# Antibody substitutions at a helical site on a Weissella sigma-70 region 4 protein

The target is an RNA polymerase sigma-70 region 4 domain-containing protein from Weissella. The site is mostly helical and largely polar, with several lysines and a short nonpolar stretch of valine, phenylalanine and proline. A binder must cover that stretch without leaving the neighboring polar groups buried and unpaired.

Target sequence: MAISKIFYEYFSGRYSINLKLCDITLNRLNISDATASVYNELKELINRQSETIETTLKVFPKDNQDIITKSYGKDKLTADALAKMYNTTPNHINKVRQKFTQSYKKNGGDVTSHHDILAKLH

Starting antibody Fv: VH: QVQLVQSGAEVKETGESLNISCKVSGNSFSGGSSSWVRQMPGNGLEWMGRIYEDDSETNYRPSFQGHVTISADKSTSTAYLQWRSLKASDTAMYYCARGFYYGSSSYSDNLIIIIWGQGTMVTVSS VL: EIVMTQSPLTLPVTPGAPASISCRSSQSLLGSDGDNILDWYLQKPGQSPQLLIYLASNLFSGVPDRFSGSGSGTDFTLKISRVEAEDVGVYYCMQNGEYLDFGQGTRLEIK

Computed backbone of the complex, before any changes:
């Protein structure tokens, strides 16, 4: 569940929004060194997670890339819907998602929560 | 964009030691594998061995076992190929290459090499 | 170790003509999950190798669709539907298992 949240936020476009918010915060006048350090750490995490997702996606066959992108994209297509689109079974779709999660981890995917980084501001 | 940048060309004599490097640029990551591939002048590609970046386990082609050492430094995202004692037959181009996992189950069956370094030319004279 | 045998070793081709390269392995490359663990690389003159096709038939991102791969078990084929000047170089098949074993290479030339 925690790793799938990374994929949902990446493929839905949330990471792009979060990078913009980091840049806005880092450009504020009189930002403290402590706050700047936390937002730089978050920005680096987003970039690491994003690169590992894209690298991992590239080694998946093209149909599996589409399955992953659509599973975690804005529409969050279900296994049943994707199985119909690709003329396969929901079990096959779920195995593709499981392979992506395993591959992300073995490719050094960072699983740190963005919330845990931001909690350092308190 | 992940890129692999190798150390510069080397001119050495038989019996000398050598350490050549392969640094990952861009965002650092600690997974997948780093392989070393030899290309002797006018010849094809020959895989020498690899290191799995997650657990630092190494796997060598038997003909290179004991002649070279493959290692990595996770803190600098750099892989290394080392000789304690060079031979004239070590004259070659050396490529590093990174493989990434597709799939689930066993150590190397689904590692896909997609990124190659620019090569390091090593010349060993007697 | 698996012996990978390519043919032909040199392939002169008229521009626009099709090309076909064969790769045969000494052992089956069919993995436990049904994938054939066979990749194709191109090394253009003076360059590092680059991935074209992986797992026998999957076209790598950015590779033109005039390239295709087929085969299973021990016999594999790389095809170029219409050869272009930029396709010149040495083509290698490679198996990826306990070791990585390359074929001898096929040098594609424009005649």

Numbering is sequential along each chain. All structures and binding effects here are computed estimates that await experimental testing.

## 1. Heavy-chain Phe29 and Gly31

Changing heavy-chain Phe29 to Leu and Gly31 to Leu, both in CDR-H1, is strongly disfavored by the calculation. In the starting antibody, Phe29 has no stable target contact and Gly31 only grazes target Lys106, Asn107 and Gly108. The variant cannot be placed reliably, and those sparse contacts do not explain why. The starting antibody remains the working design.

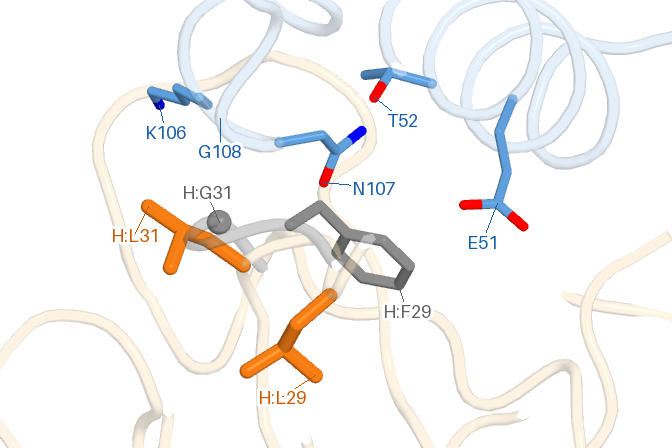
Heavy-chain Phe29 to Leu and Gly31 to Leu near target Glu51 and Asn107, with old side chains gray, new ones orange and target residues blue. Here and below, any dashes link polar atoms that lie close in one sampled model; the text counts only contacts that most of the models share.

## 2. Heavy-chain Asn27 and Phe100

With heavy-chain Asn27 to Leu and Phe100 to His, the antibody is far less likely to bind, by the model. Asn27 lies against target Asn47, Arg48 and Glu51, hydrogen-bonding to Glu51 through its backbone. Phe100, in CDR-H3, rests on target Thr55 and Asn107. No dependable binding geometry emerges for the variant. Either substitution could be responsible, and neither is kept.

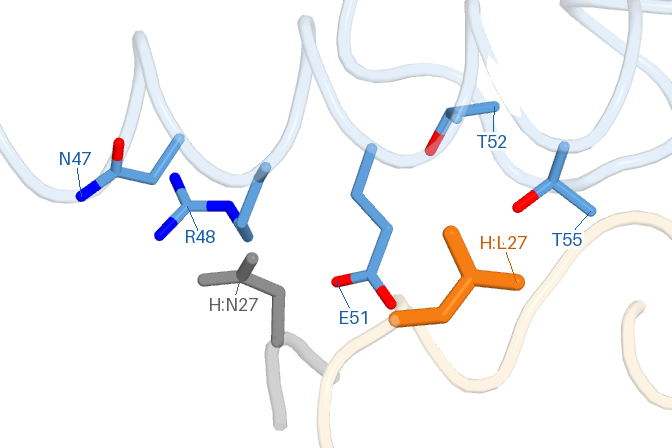
Heavy-chain Asn27 to Leu near target Asn47, Arg48 and Glu51, with the variant overlaid on the earlier pose.

## 3. Heavy-chain Tyr102 and light-chain Leu30

Heavy-chain Tyr102 to Asp with light-chain Leu30 to Lys is probably disfavored by the calculation. The tyrosine covers target Val59, Phe60 and Pro61. Aspartate gives up that packing and bonds through its backbone to target Ser103, while neighboring loop residues find new contacts. A small charged group plausibly suits this nonpolar patch poorly. Light-chain position 30 has no lasting contact in either form, and the pair is dropped.

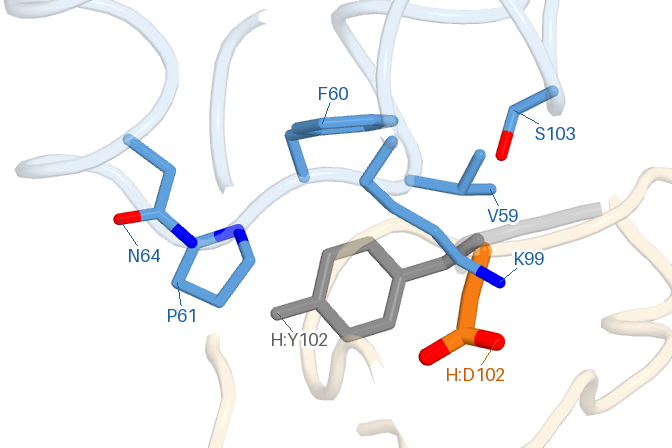
Heavy-chain Tyr102 to Asp beside target Val59, Phe60, Pro61 and Ser103.

## 4. Heavy-chain Tyr101

Heavy-chain Tyr101 to Glu leaves the antibody much less likely to bind, by the model. Tyr101 packs against target Lys106 and Asn107, with its backbone hydrogen-bonded to Asn107. Glutamate might seem a natural partner for the lysine, yet the modelled complex becomes unreliable. The ring's broad surface appears to matter more than a complementary charge, and tyrosine stays.

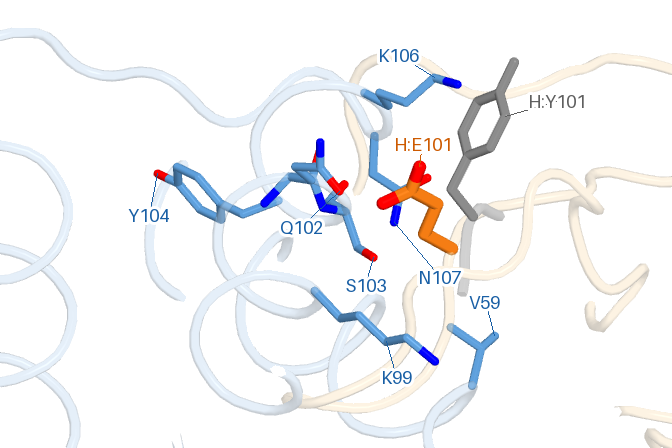
Heavy-chain Tyr101 to Glu near target Lys106 and Asn107, with the variant superimposed on the earlier pose.

## 5. Heavy-chain Ser34

The calculation favors heavy-chain Ser34 to Ile. Neither residue holds a contact with the target, but heavy-chain Tyr102 now reaches target Lys99, and heavy-chain Ile114 reaches target Lys58. The effect is presumably indirect, perhaps through firmer packing beneath CDR-H3. This becomes the working design.

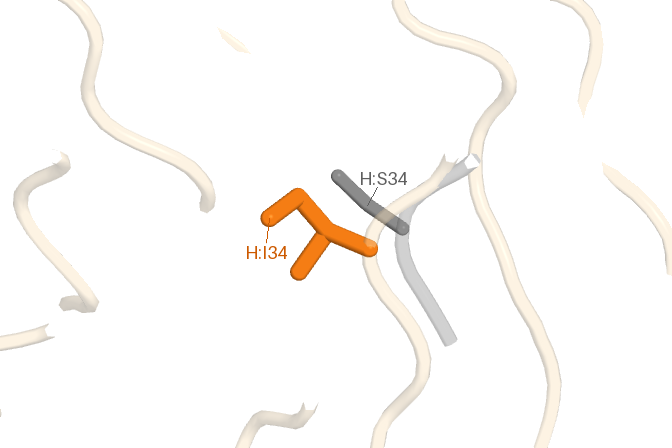
Heavy-chain Ser34 to Ile, with no target residue near enough to draw.

## 6. Heavy-chain Phe100 and Ile114

Combining heavy-chain Phe100 to Tyr with Ile114 to Leu is heavily disfavored by the calculation. The original CDR-H3 pair covers target Thr55, Lys58, Val59 and Asn107. Although the substitutions only add a hydroxyl and move a branch, the variant has no well-defined placement. The fit may be sensitive to shape, but the two effects cannot be separated. Both are discarded.

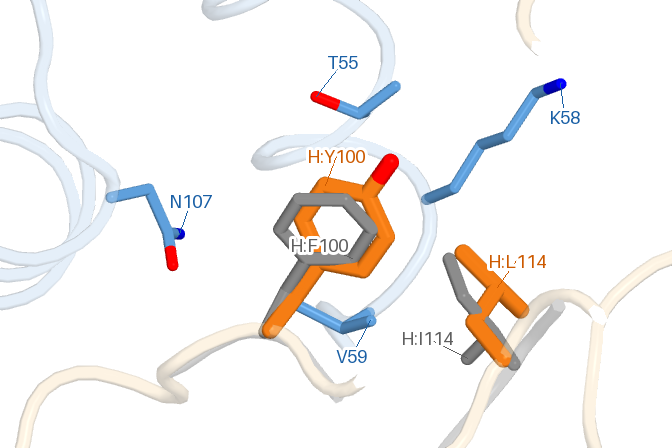
Heavy-chain Phe100 to Tyr and Ile114 to Leu beside target Thr55, Lys58, Val59 and Asn107.

## 7. Heavy-chain Ser30 and Phe100

Binding is far less likely, by the model, after heavy-chain Ser30 to Asn and Phe100 to Gln. Ser30 only brushes target Asn107 and Gly108, whereas Phe100 sits against target Thr55 and Asn107. The variant's position is uncertain. Replacing a rigid ring with a flexible amide is a plausible cause, though Asn30 may contribute. The working design stands.

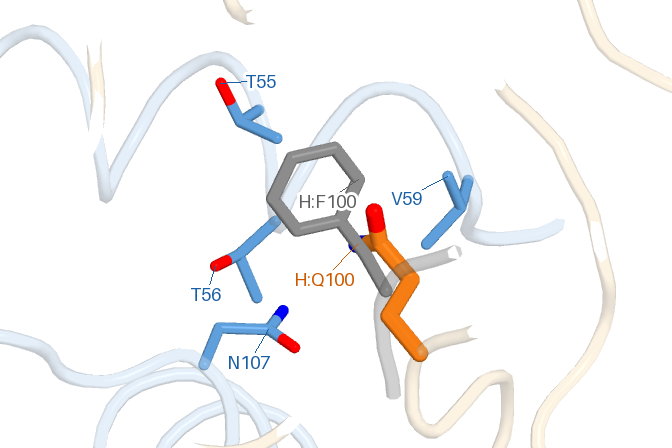
Heavy-chain Phe100 to Gln near target Thr55, Val59 and Asn107.

## 8. Heavy-chain Asn27 and Ser105

Heavy-chain Asn27 to Leu with Ser105 to Gln is disfavored by the calculation. Asn27 by now only skims target Arg48, while leucine packs against target Glu51 and Thr55 and bonds to Glu51 through its backbone. In CDR-H3, position 105 trades a glancing contact with target Lys106 for one with Gln102. The added contacts do not account for the setback, and the pair is left behind.

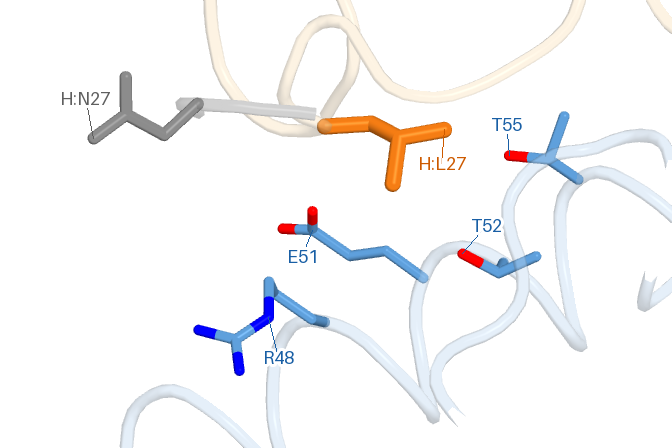
Heavy-chain Asn27 to Leu near target Arg48, Glu51 and Thr55, with the old binder overlaid on the new pose.

## 9. Heavy-chain Gly103 and Ser104

Heavy-chain Gly103 to Val and Ser104 to Ala make the antibody more likely to bind, by the model. Valine keeps glycine's backbone hydrogen bond to target Ser103 and adds packing against target Gln102, Ser103 and Lys106. Where serine made only faint contact, alanine's backbone bonds to target Lys99. Heavy-chain Asp109 also gains a salt bridge to target Lys106, although the contacts gained in design 5 disappear.

These small nonpolar side chains may seat CDR-H3 more snugly against the helix. They share the credit and enter the working design together.

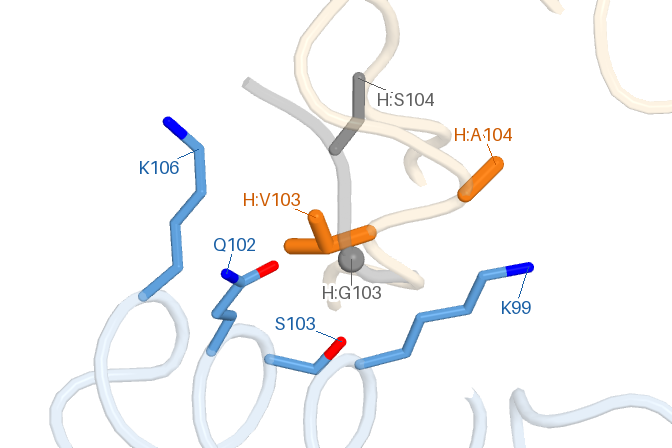
Heavy-chain Gly103 to Val and Ser104 to Ala against target Lys99, Gln102, Ser103 and Lys106.

## 10. Heavy-chain Phe100 and light-chain Leu100

The calculation strongly disfavors heavy-chain Phe100 to Tyr with light-chain Leu100 to Val. Tyrosine keeps target Thr55 and Asn107 but loses Val59, and the CDR-L3 position has no regular contact before or after. CDR-H1 gains hydrogen bonds to target Asn107, while light-chain Tyr54 loses its packing on target Phe60 and its bond to Gln65. These scattered changes suggest a shifted interface, with neither substitution clearly responsible. Neither is retained.

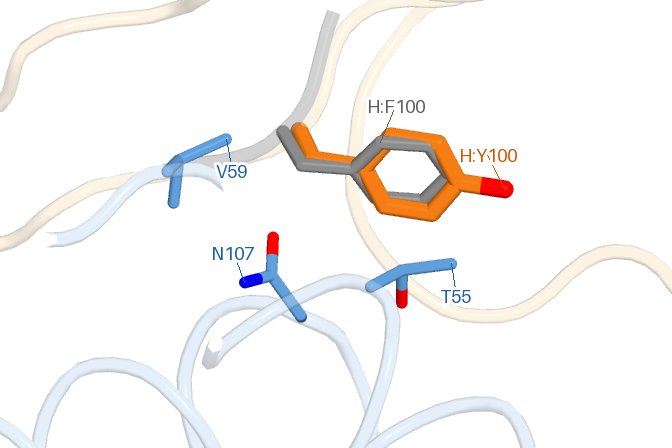
Heavy-chain Phe100 to Tyr beside target Thr55, Val59 and Asn107.

## 11. Heavy-chain Phe100 and Tyr101

Heavy-chain Phe100 to Pro together with Tyr101 to Phe is much less likely to bind, by the model. The original rings span target Thr55, Val59, Lys106 and Asn107, and the variant yields no trustworthy complex. Proline removes an aromatic surface and constrains the backbone, which could disturb the loop. Phe101 cannot be judged separately, and both are set aside.

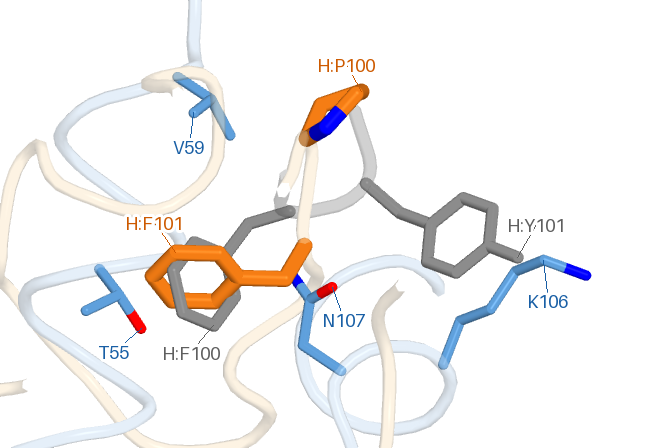
Heavy-chain Phe100 to Pro and Tyr101 to Phe near target Thr55, Val59, Lys106 and Asn107, with the variant overlaid on the earlier pose.

## 12. Heavy-chain Asn27 and Tyr101

Heavy-chain Asn27 to Arg plus Tyr101 to His is disfavored by the calculation. Both preserve their predecessors' contacts, arginine with target Arg48 and Glu51, and histidine with target Lys106 and Asn107. Light-chain Tyr54, however, loses its packing on target Phe60 and rearranges its hydrogen bonds. Like charges near target Arg48, or the smaller ring, might explain the decline. The working design is unchanged.

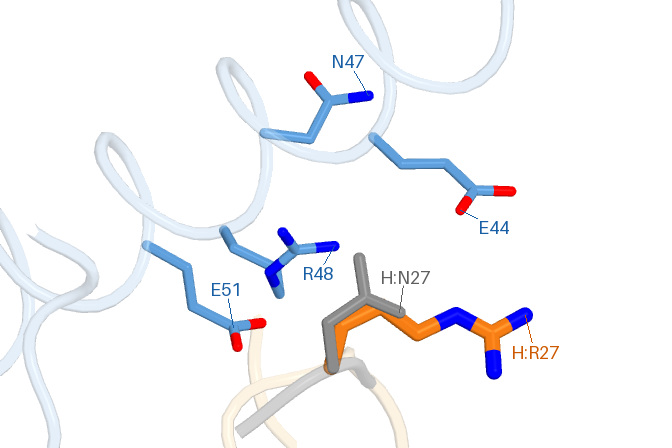
Heavy-chain Asn27 to Arg near target Asn47, Arg48 and Glu51.

## 13. Heavy-chain Gly31 and light-chain Tyr54

The pairing of heavy-chain Gly31 to Lys and light-chain Tyr54 to Phe is favored by the calculation. Lys31 turns a marginal contact into packing on target Gly108 and a backbone-to-backbone hydrogen bond with target Asn107. Heavy-chain Phe29 takes over from Asn27 against target Arg48 and Glu51.

Phe54, a framework residue, gives up tyrosine's hydrogen bonds to target Gln65 and the backbone of Lys58 and Phe60. It still covers target Val59 and Phe60 and now reaches Pro61. A plain ring may suit that nonpolar patch, though neither substitution is tested alone. Both join the working design.

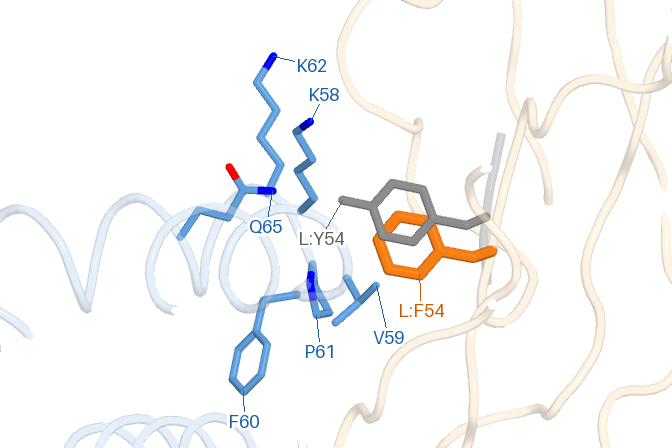
Light-chain Tyr54 to Phe beside target Val59, Phe60, Pro61 and Gln65.

## 14. Heavy-chain Phe100 and light-chain Ile37

With heavy-chain Phe100 to Tyr and light-chain Ile37 to Asn, binding is about as likely as before, by the model. Tyrosine retains target Thr55 and Asn107 and adds Val59, while heavy-chain Ala104 loses its bond to target Lys99. Position 37, in CDR-L1, makes no consistent contact either way. Tyr100 can thus be tolerated, suggesting that designs 6 and 10 owe something to their accompanying substitutions or background. The pair is not adopted.

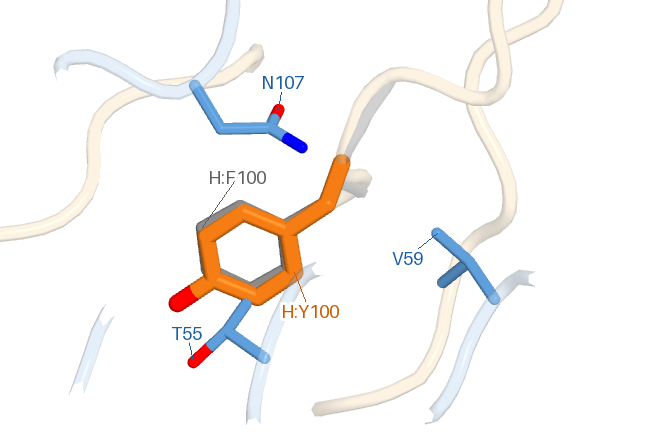
Heavy-chain Phe100 to Tyr with target Thr55, Val59 and Asn107.

## What the target wants from a binder

Design 13 is the best overall. It carries heavy-chain Gly31 to Lys, Ser34 to Ile, Gly103 to Val and Ser104 to Ala, plus light-chain Tyr54 to Phe. By the model, it is far more likely to bind than the starting antibody, and its interface is confidently predicted.

Final sequence: VH: QVQLVQSGAEVKETGESLNISCKVSGNSFSKGSISWVRQMPGNGLEWMGRIYEDDSETNYRPSFQGHVTISADKSTSTAYLQWRSLKASDTAMYYCARGFYYVASSYSDNLIIIIWGQGTMVTVSS VL: EIVMTQSPLTLPVTPGAPASISCRSSQSLLGSDGDNILDWYLQKPGQSPQLLIFLASNLFSGVPDRFSGSGSGTDFTLKISRVEAEDVGVYYCMQNGEYLDFGQGTRLEIK

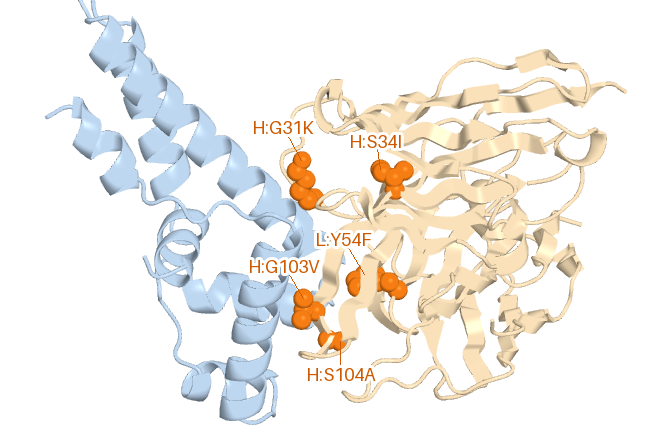
The final complex, with the target pale blue, the binder pale orange and side chains that differ from the start as orange spheres.

The predictions favor an aromatic core at heavy-chain positions 100 to 102: Phe100 against target Thr55 and Asn107, Tyr101 against target Lys106 and Asn107, and Tyr102 over target Val59, Phe60 and Pro61. Light-chain Phe54 and heavy-chain Ile112 and Ile114 add nonpolar cover around target Val59. Heavy-chain Val103 and Ala104 supply compact side chains and backbone hydrogen bonds along the helix bearing target Lys99 and Ser103, while hydrophobic heavy-chain Ile34 seems to help indirectly.

Polar contacts surround this core. Heavy-chain Ser30 hydrogen-bonds to target Glu51, Thr52 and Thr55, and the backbone of heavy-chain Lys31 pairs with target Asn107. Heavy-chain Asp109 and light-chain Asp33 form salt bridges with target Lys106 and Lys99, respectively.

The predictions argue against acids in place of the core rings, most clearly at heavy-chain position 101. Nonaromatic residues or histidine at heavy-chain position 100, and leucine or arginine at heavy-chain position 27, also appear only in disfavored designs, though always alongside another substitution.